Q: The target is a carbohydrate-binding X8 domain superfamily protein from Brassicaceae.

Target sequence: MRLLLSLLFLLALTTYSSATYCLCRDGVGEKDLQTSIDYACGVLKDCNPIHEKGPCYQPNTIKSHCDWAVNTYFQRFGQISGSCNFSGTATTSQNLPSTVVTGCLYPSSPGYVCFKIW

Starting minibinder sequence: MPSFESQMAELREMYGDRVDEAEAAYEEYLKDNPDMSGEDDMVLFLIAYLRFDGDMEKVKAFLA

Structure prediction before any mutation:
């Protein structure tokens, strides 16, 4: 029992390397995307990375900014599934968006990559 | 939108009675950090406390 519980705990830590993101769905209207951005950024207090001078501004699309905002929220809140529930706007994904540009960092795990820069 | 109620319910489902321990630690934390009294602040504290197994140095670093 004790050894099995220790092994399960260790296995959970090693499987931790599997990335899970929260991203905005394709085909969602811009109003719902913007609402999700505003909510996530209001709670995060710092969405400078997706603003004009930030490393995640490009591509300058509401979808890309939504992806970053909801994902950063999701990671900050420990990847609990309720933290990806943006009223149907977002869903979990094992893959980054194909549009992520060099220099734009997407957190992939809770608490280890915090984008509270500035 | 994510909600305090749903996030708390998930933490209770995931961690059981340890959430009570984490809530008590949050109340102690608030004595020295009264500006962290928001619902989002509480959820973040509980998440950090539970993930770091009560290691308050790691919790404080996460919240900073």

A: All structures and binding outcomes here are computed predictions, not measurements.

Q: In the binder's opening loop, Met1 rests against target Tyr39 and Phe86, and its backbone hydrogen-bonds to target Ser87. Binder Asp40, in helix 3, touches target Val43. Would p.Met1Ile+p.Asp40Ser be considered affinity-maturing?

A: No, it erodes predicted affinity, so the starting design remains the baseline. Ile1 keeps Tyr39 and the backbone bond but loses Phe86, while Ser40 still touches Val43. Binder Phe62 also loses target Gly111. Shorter reach at position 1 may matter, but either replacement could be responsible.

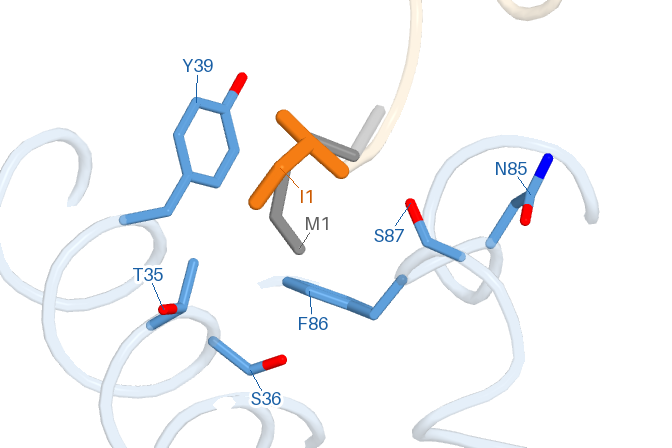
Position 1 in p.Met1Ile near target Tyr39, Phe86 and Ser87, with the old side chain gray, the new one orange and the target blue. Dashes in these pictures mark polar contacts in a single prediction; only those that persist from model to model count as bonds in the text.

Q: Binder Arg51, in helix 3, contacts target Pro110. Binder Phe62, in helix 4, lies against target Arg76 and Gly111, with a backbone hydrogen bond to Arg76. How does p.Arg51Ile+p.Phe62Asp change affinity?

A: It probably lowers it, and the baseline stands. Ile51 keeps Pro110, Asp62 retains the backbone bond and forms a salt bridge with Arg76, and binder Ile47 gains target Gly78. The salt bridge may not repay the lost nonpolar packing, though removing Arg51 could also be the cost.

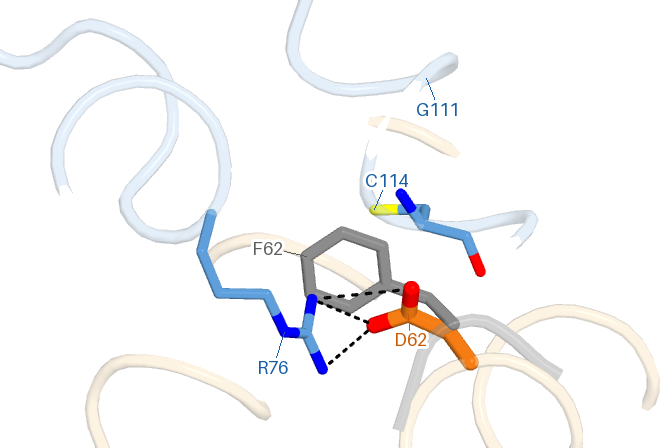
The replacement p.Phe62Asp beside target Arg76, Gly111 and Cys114.

Q: In binder helix 3, Val43 touches target Phe77, while Ala48 has no steady contact. Is p.Val43Leu+p.Ala48Tyr expected to enhance or reduce affinity?

A: It is expected to enhance it, and this becomes the baseline. Leu43 stays on Phe77. Tyr48 hydrogen-bonds to the backbone of target Gln75, Arg76 and Gly111 and lies against Arg76 and Pro110, although binder Phe62 loses its backbone bond. Tyrosine plausibly suits this spot by offering both a ring for packing and a hydroxyl for exposed backbone, but this trial cannot divide the credit.

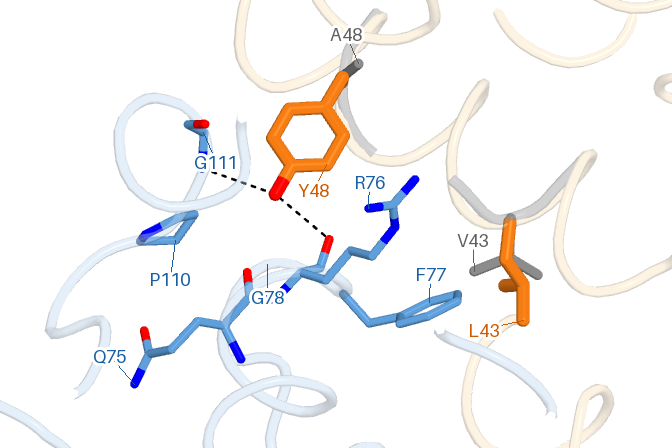
The replacements p.Val43Leu+p.Ala48Tyr among target Gln75, Arg76, Phe77, Pro110 and Gly111.

Q: Binder Glu10, in helix 1, touches target Ile80 and hydrogen-bonds to the Ser81 side chain and the Ser81 and Gly82 backbone. Binder Ile47, in helix 3, sits on target Phe77. Consider p.Glu10Trp+p.Ile47Phe. Does it raise, lower or preserve binding?

A: It lowers predicted binding sharply and is dropped. The binder can no longer be placed reliably, so new contacts are unknown. Tryptophan cannot accept hydrogen bonds as glutamate does, and either large ring might crowd the interface.

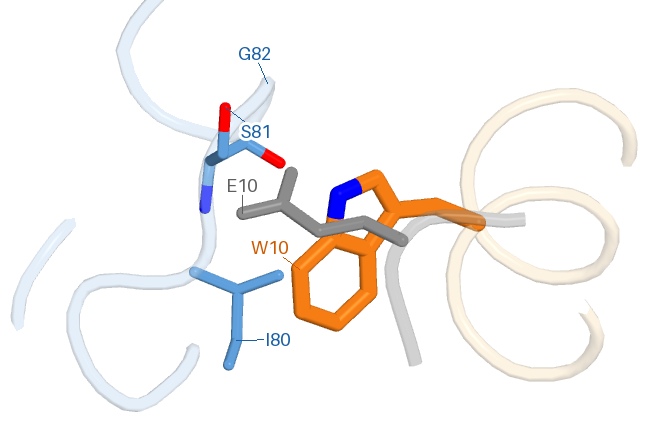
The replacement p.Glu10Trp with target Ile80, Ser81 and Gly82.

Q: Binder Phe62 now contacts target Gly111 and Cys114. Does p.Phe62Ile make this a better binder?

A: Yes, by prediction, and it becomes the baseline. Ile62 only grazes target Arg76, Gly111 and Cys114, so its own contacts do not explain the gain. Elsewhere, binder Asp40 reaches target Phe77 and binder Arg51 hydrogen-bonds to the target's Gly78 backbone. Perhaps isoleucine lets helix 3 settle differently.

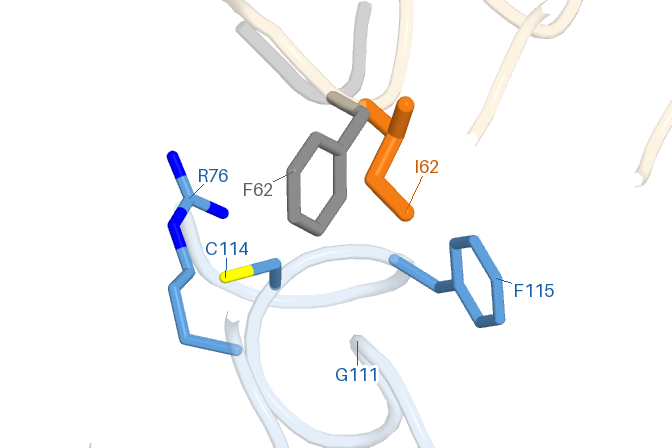
The replacement p.Phe62Ile near target Arg76, Gly111, Cys114 and Phe115.

Q: Binder Ile62 makes those light contacts, and Ala64, in the binder's tail, has no lasting ones. Would p.Ile62Leu+p.Ala64Tyr count as affinity-maturing?

A: No, modelled affinity erodes, and the baseline is unchanged. Leu62 packs against target Gly111 and makes a backbone hydrogen bond to target Arg76, while Tyr64 finds no steady partner. These contacts do not account for the decline.

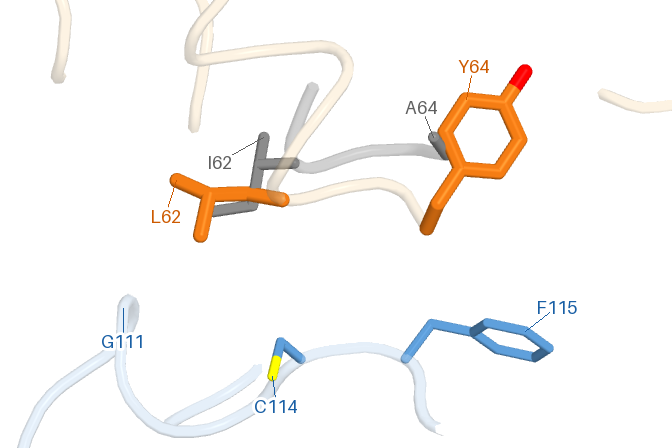
The replacements p.Ile62Leu+p.Ala64Tyr with target Gly111, Cys114 and Phe115.

Q: Binder Asp40 touches target Val43 and Phe77, and binder Ile47 also meets Phe77. How does p.Asp40Ala+p.Ile47Val change affinity?

A: It is predicted to lower it greatly, so neither is kept. Ala40 only brushes its two partners, while Val47 still contacts Phe77. Both side chains shrink, which may leave this hydrophobic patch less well covered.

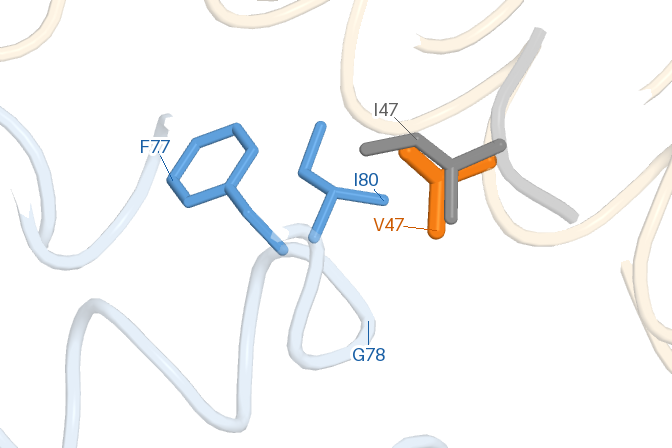
The replacement p.Ile47Val beside target Phe77, Gly78 and Ile80.

Q: Binder Glu10 holds the target's Ile80 to Gly82 stretch through packing and hydrogen bonds. Is p.Glu10Asp expected to be enhancing or reducing?

A: It is expected to be neither, and the baseline keeps glutamate. Asp10 retains Ile80 and the bonds to Ser81 and the Gly82 backbone, but loses the packing and backbone bond with Ser81. Binder Arg51 also loses its bond to target Gly78. A shorter carboxylate apparently does enough of the same job.

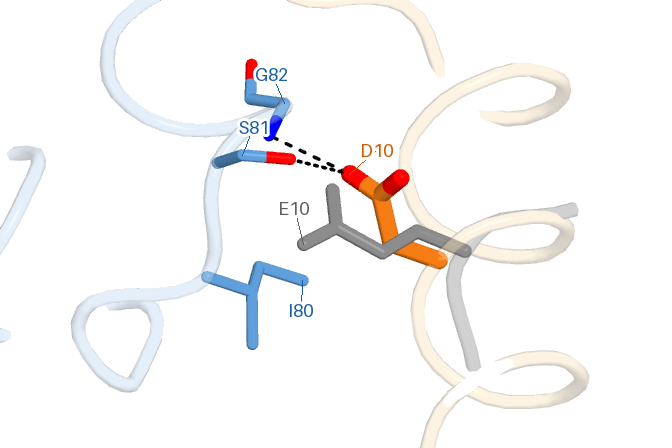
The replacement p.Glu10Asp with target Ile80, Ser81 and Gly82.

Q: With binder Glu10 bonded to target Ser81 and Gly82, and binder Ile47 on target Phe77, consider p.Glu10Lys+p.Ile47Asp. What happens to binding?

A: Predicted binding falls steeply, and the pair is discarded. No dependable bound arrangement emerges. Lysine cannot accept hydrogen bonds, and aspartate would put a charge against a nonpolar ring, so either could be disruptive.

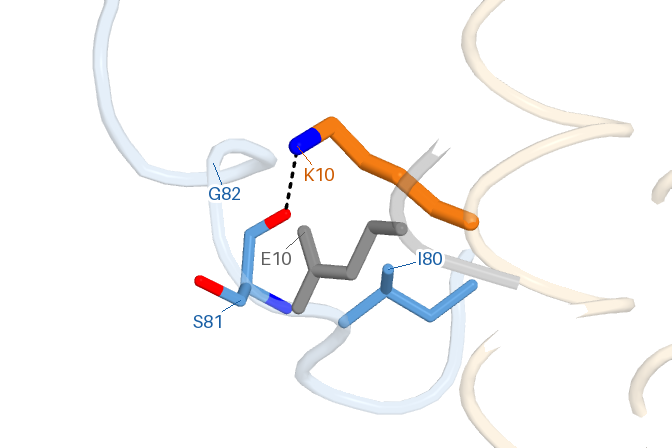
The replacement p.Glu10Lys with target Ile80, Ser81 and Gly82.

Q: In binder helix 1, Gln7 hydrogen-bonds to target Tyr73 and Ser83 and touches Ile80, while Met8 has no regular contact. Does p.Gln7Met+p.Met8Ile make a better binder?

A: Yes, in the predictions it does, and both join the baseline. Met7 gives up the hydrogen bonds and lies against target Gly82 and Ser83. Ile8 stays off the target. A flexible nonpolar chain may fit over these small residues well, though Ile8 could contribute from within the binder.

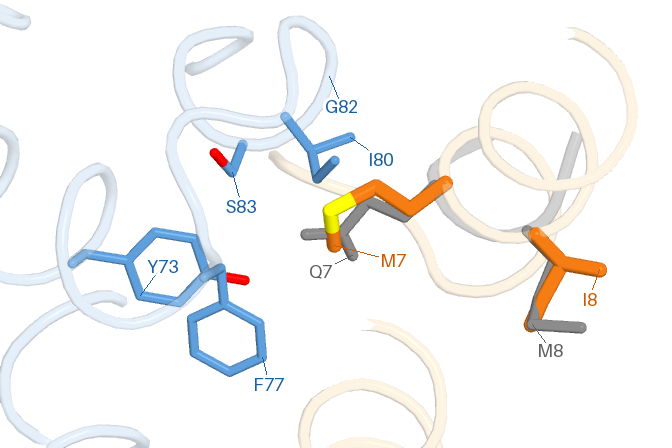
The replacements p.Gln7Met+p.Met8Ile with target Tyr73, Ile80, Gly82 and Ser83.

Q: Binder Tyr48 bonds to the backbone of target Gln75, Arg76 and Gly111, and rests against the latter two. Would p.Tyr48Ala be affinity-maturing?

A: No, it severely erodes computed affinity, so tyrosine stays. Ala48 keeps no steady contact. This lone reversal isolates Tyr48 as important, presumably through the bonds and packing that a methyl group cannot supply.

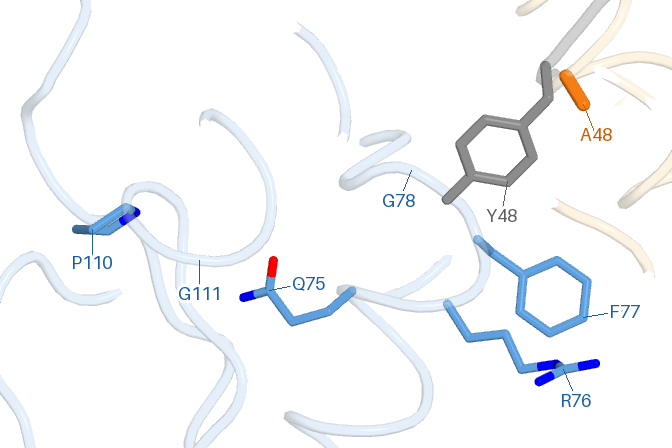
The replacement p.Tyr48Ala near target Gln75, Arg76 and Gly111.

Q: Binder Glu10 bonds to target Ser81 and Gly82, and binder Ile62 now rests on target Gly111. How does p.Glu10Lys+p.Ile62Arg change affinity?

A: It probably lowers it a great deal, leaving the baseline in place. Lys10 touches only target Ile80, and Arg62 brings a positive charge close to target Arg76. Binder Met7 gains target Phe77, but binder Tyr48 loses its bond to target Gln75. Lost bonds and charge repulsion are both plausible causes.

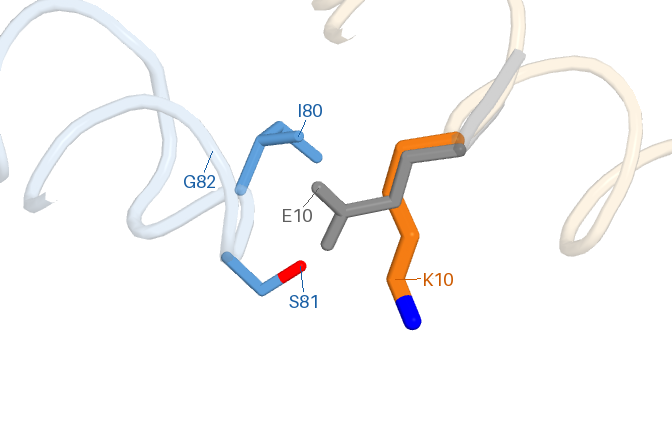
The replacement p.Glu10Lys beside target Ile80, Ser81 and Gly82.

Q: Binder Glu10 has those same partners, and binder Leu43 sits against target Phe77. Is p.Glu10Ser+p.Leu43Val expected to enhance or reduce affinity?

A: It is expected to reduce it strongly, and is not adopted. Ser10 keeps much the same contacts as Asp10 did, binder Val43 still meets Phe77, and binder Met7 reaches it too. The contacts explain little; the missing carboxylate or the smaller side chain at 43 might be responsible.

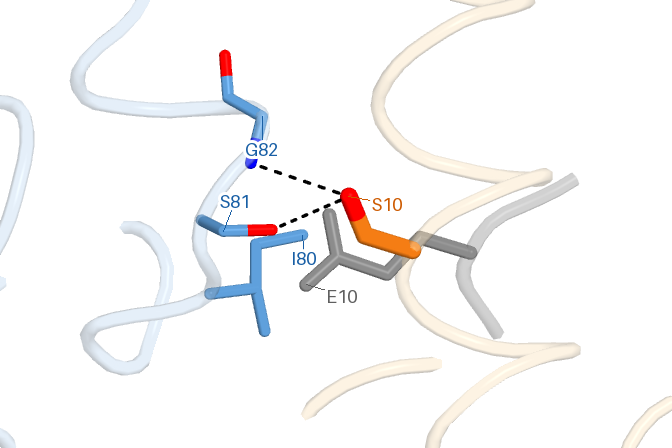
The replacement p.Glu10Ser with target Ile80, Ser81 and Gly82.

Q: Binder Tyr48 links target Gln75, Arg76 and Gly111. Consider p.Tyr48Glu. Does it raise, lower or preserve binding?

A: It lowers modelled binding substantially, and Tyr48 remains. Glu48 hardly reaches Arg76 and forms no salt bridge. Binder Met14 also loses target Ile80, and binder Ile62 loses Gly111. Like alanine, glutamate lacks the ring and hydrogen-bond donor that this site seems to need.

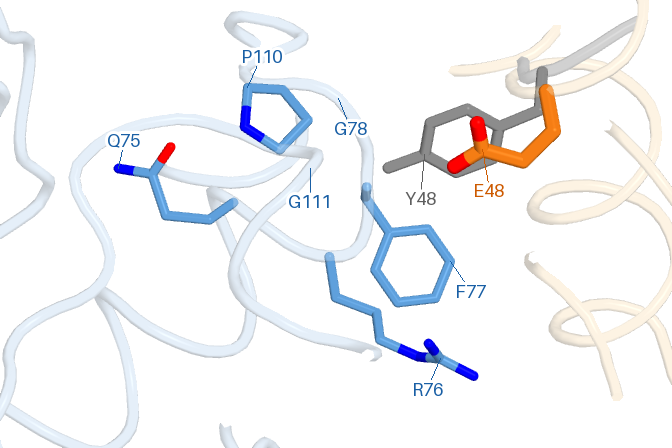
The replacement p.Tyr48Glu near target Gln75, Arg76 and Gly111.

Q: Binder Glu10 touches target Ile80 and bonds to Ser81 and Gly82. Does p.Glu10Lys alone make a better binder?

A: No, it is predicted to make a far worse one, and glutamate stays. Lys10 keeps Ile80 but none of the hydrogen bonds. Lysine is thus costly by itself, probably because the target's hydroxyl and backbone amides here call for an acceptor.

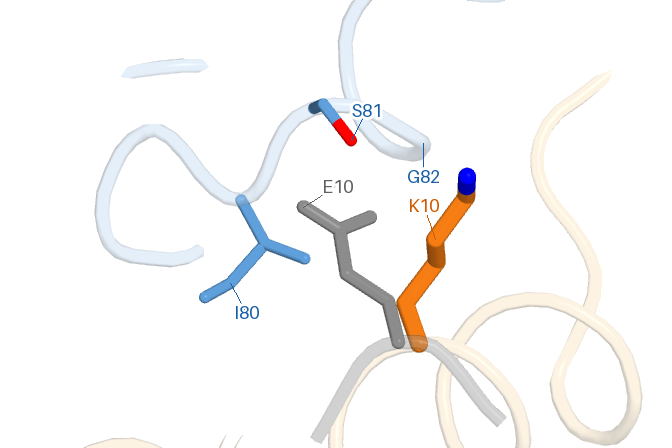
The single replacement p.Glu10Lys with target Ile80, Ser81 and Gly82.

Q: Binder Met1 contacts target Ser36, Tyr39 and Phe86, with its backbone bonded to Ser87. Binder Arg51 bonds to the target's Gly78 backbone and touches Pro110. Would p.Met1Leu+p.Arg51Gln be affinity-maturing?

A: No, predicted affinity erodes heavily, so the baseline holds. Leu1 loses Ser36 but keeps the rest and adds a backbone-to-backbone bond with target Asn85. Gln51 keeps Gly78 but loses Pro110, and binder Met14 leaves target Ile80. The lost packing may outweigh the added bond, though neither replacement is isolated.

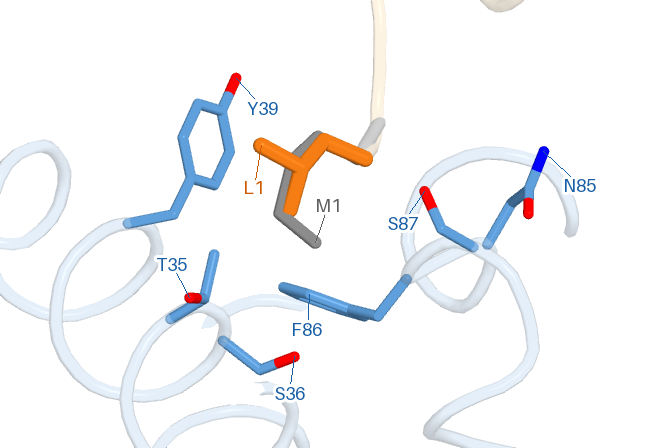
The replacement p.Met1Leu among target Ser36, Tyr39, Asn85, Phe86 and Ser87.

Q: Binder Met7 lies over target Gly82 and Ser83, and binder Ile62 touches target Gly111. How does p.Met7Val+p.Ile62Val change affinity?

A: It probably lowers it, and neither is carried forward. Val7 contacts target Ile80 instead, Val62 shifts to target Cys114, and binder Tyr48 gains target Pro110. The shorter side chains may fill their sites less well.

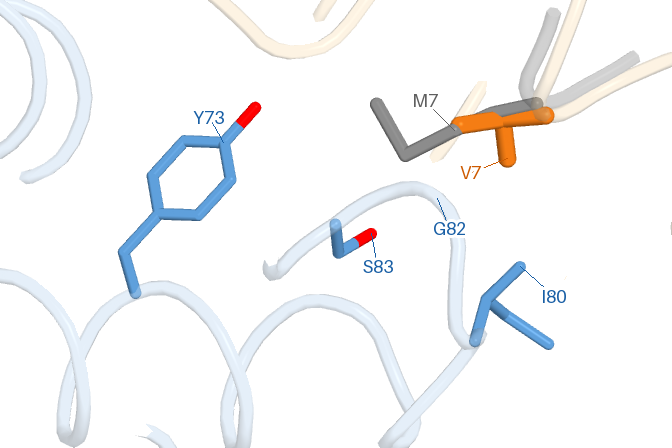
The replacement p.Met7Val near target Tyr73, Ile80, Gly82 and Ser83.

Q: Which design is best overall?

A: The one carrying p.Gln7Met+p.Met8Ile+p.Val43Leu+p.Ala48Tyr+p.Phe62Ile, which is predicted to bind far better than the start, with a confidently modelled interface.

Final sequence: MPSFESMIAELREMYGDRVDEAEAAYEEYLKDNPDMSGEDDMLLFLIYYLRFDGDMEKVKAILA

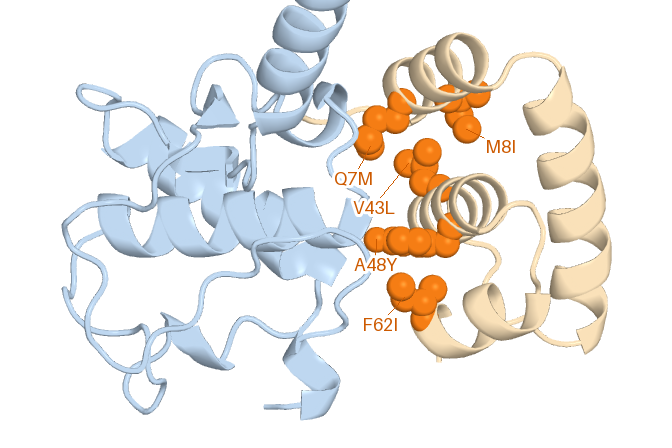
The final complex, with the target pale blue, the binder pale orange and side chains that differ from the start as orange spheres.

Q: What does this target want from a binder?

A: Most clearly, the predictions favor tyrosine at binder position 48, bonded to the target backbone at Gln75, Arg76 and Gly111, and a carboxylate at 10, glutamate or aspartate, facing target Ser81 and Gly82. They also favor isoleucine over phenylalanine at 62.

The remaining evidence comes from paired replacements or contacts alone. It favors aliphatic cover of target Phe77 by binder Leu43, Leu44 and Ile47, with binder Asp40 against target Val43. Binder Met7 and Met14 cover target Ile80, Gly82 and Ser83 between them, binder Arg51 spans target Gly78 and Pro110, and binder Met1 and Pro2 sit against target Tyr39 and Phe86.

The predictions argue against lysine at 10 and alanine or glutamate at 48. Less certainly, they discourage charge at 47 or 62, large rings at 10 or 47, and smaller side chains around target Phe77.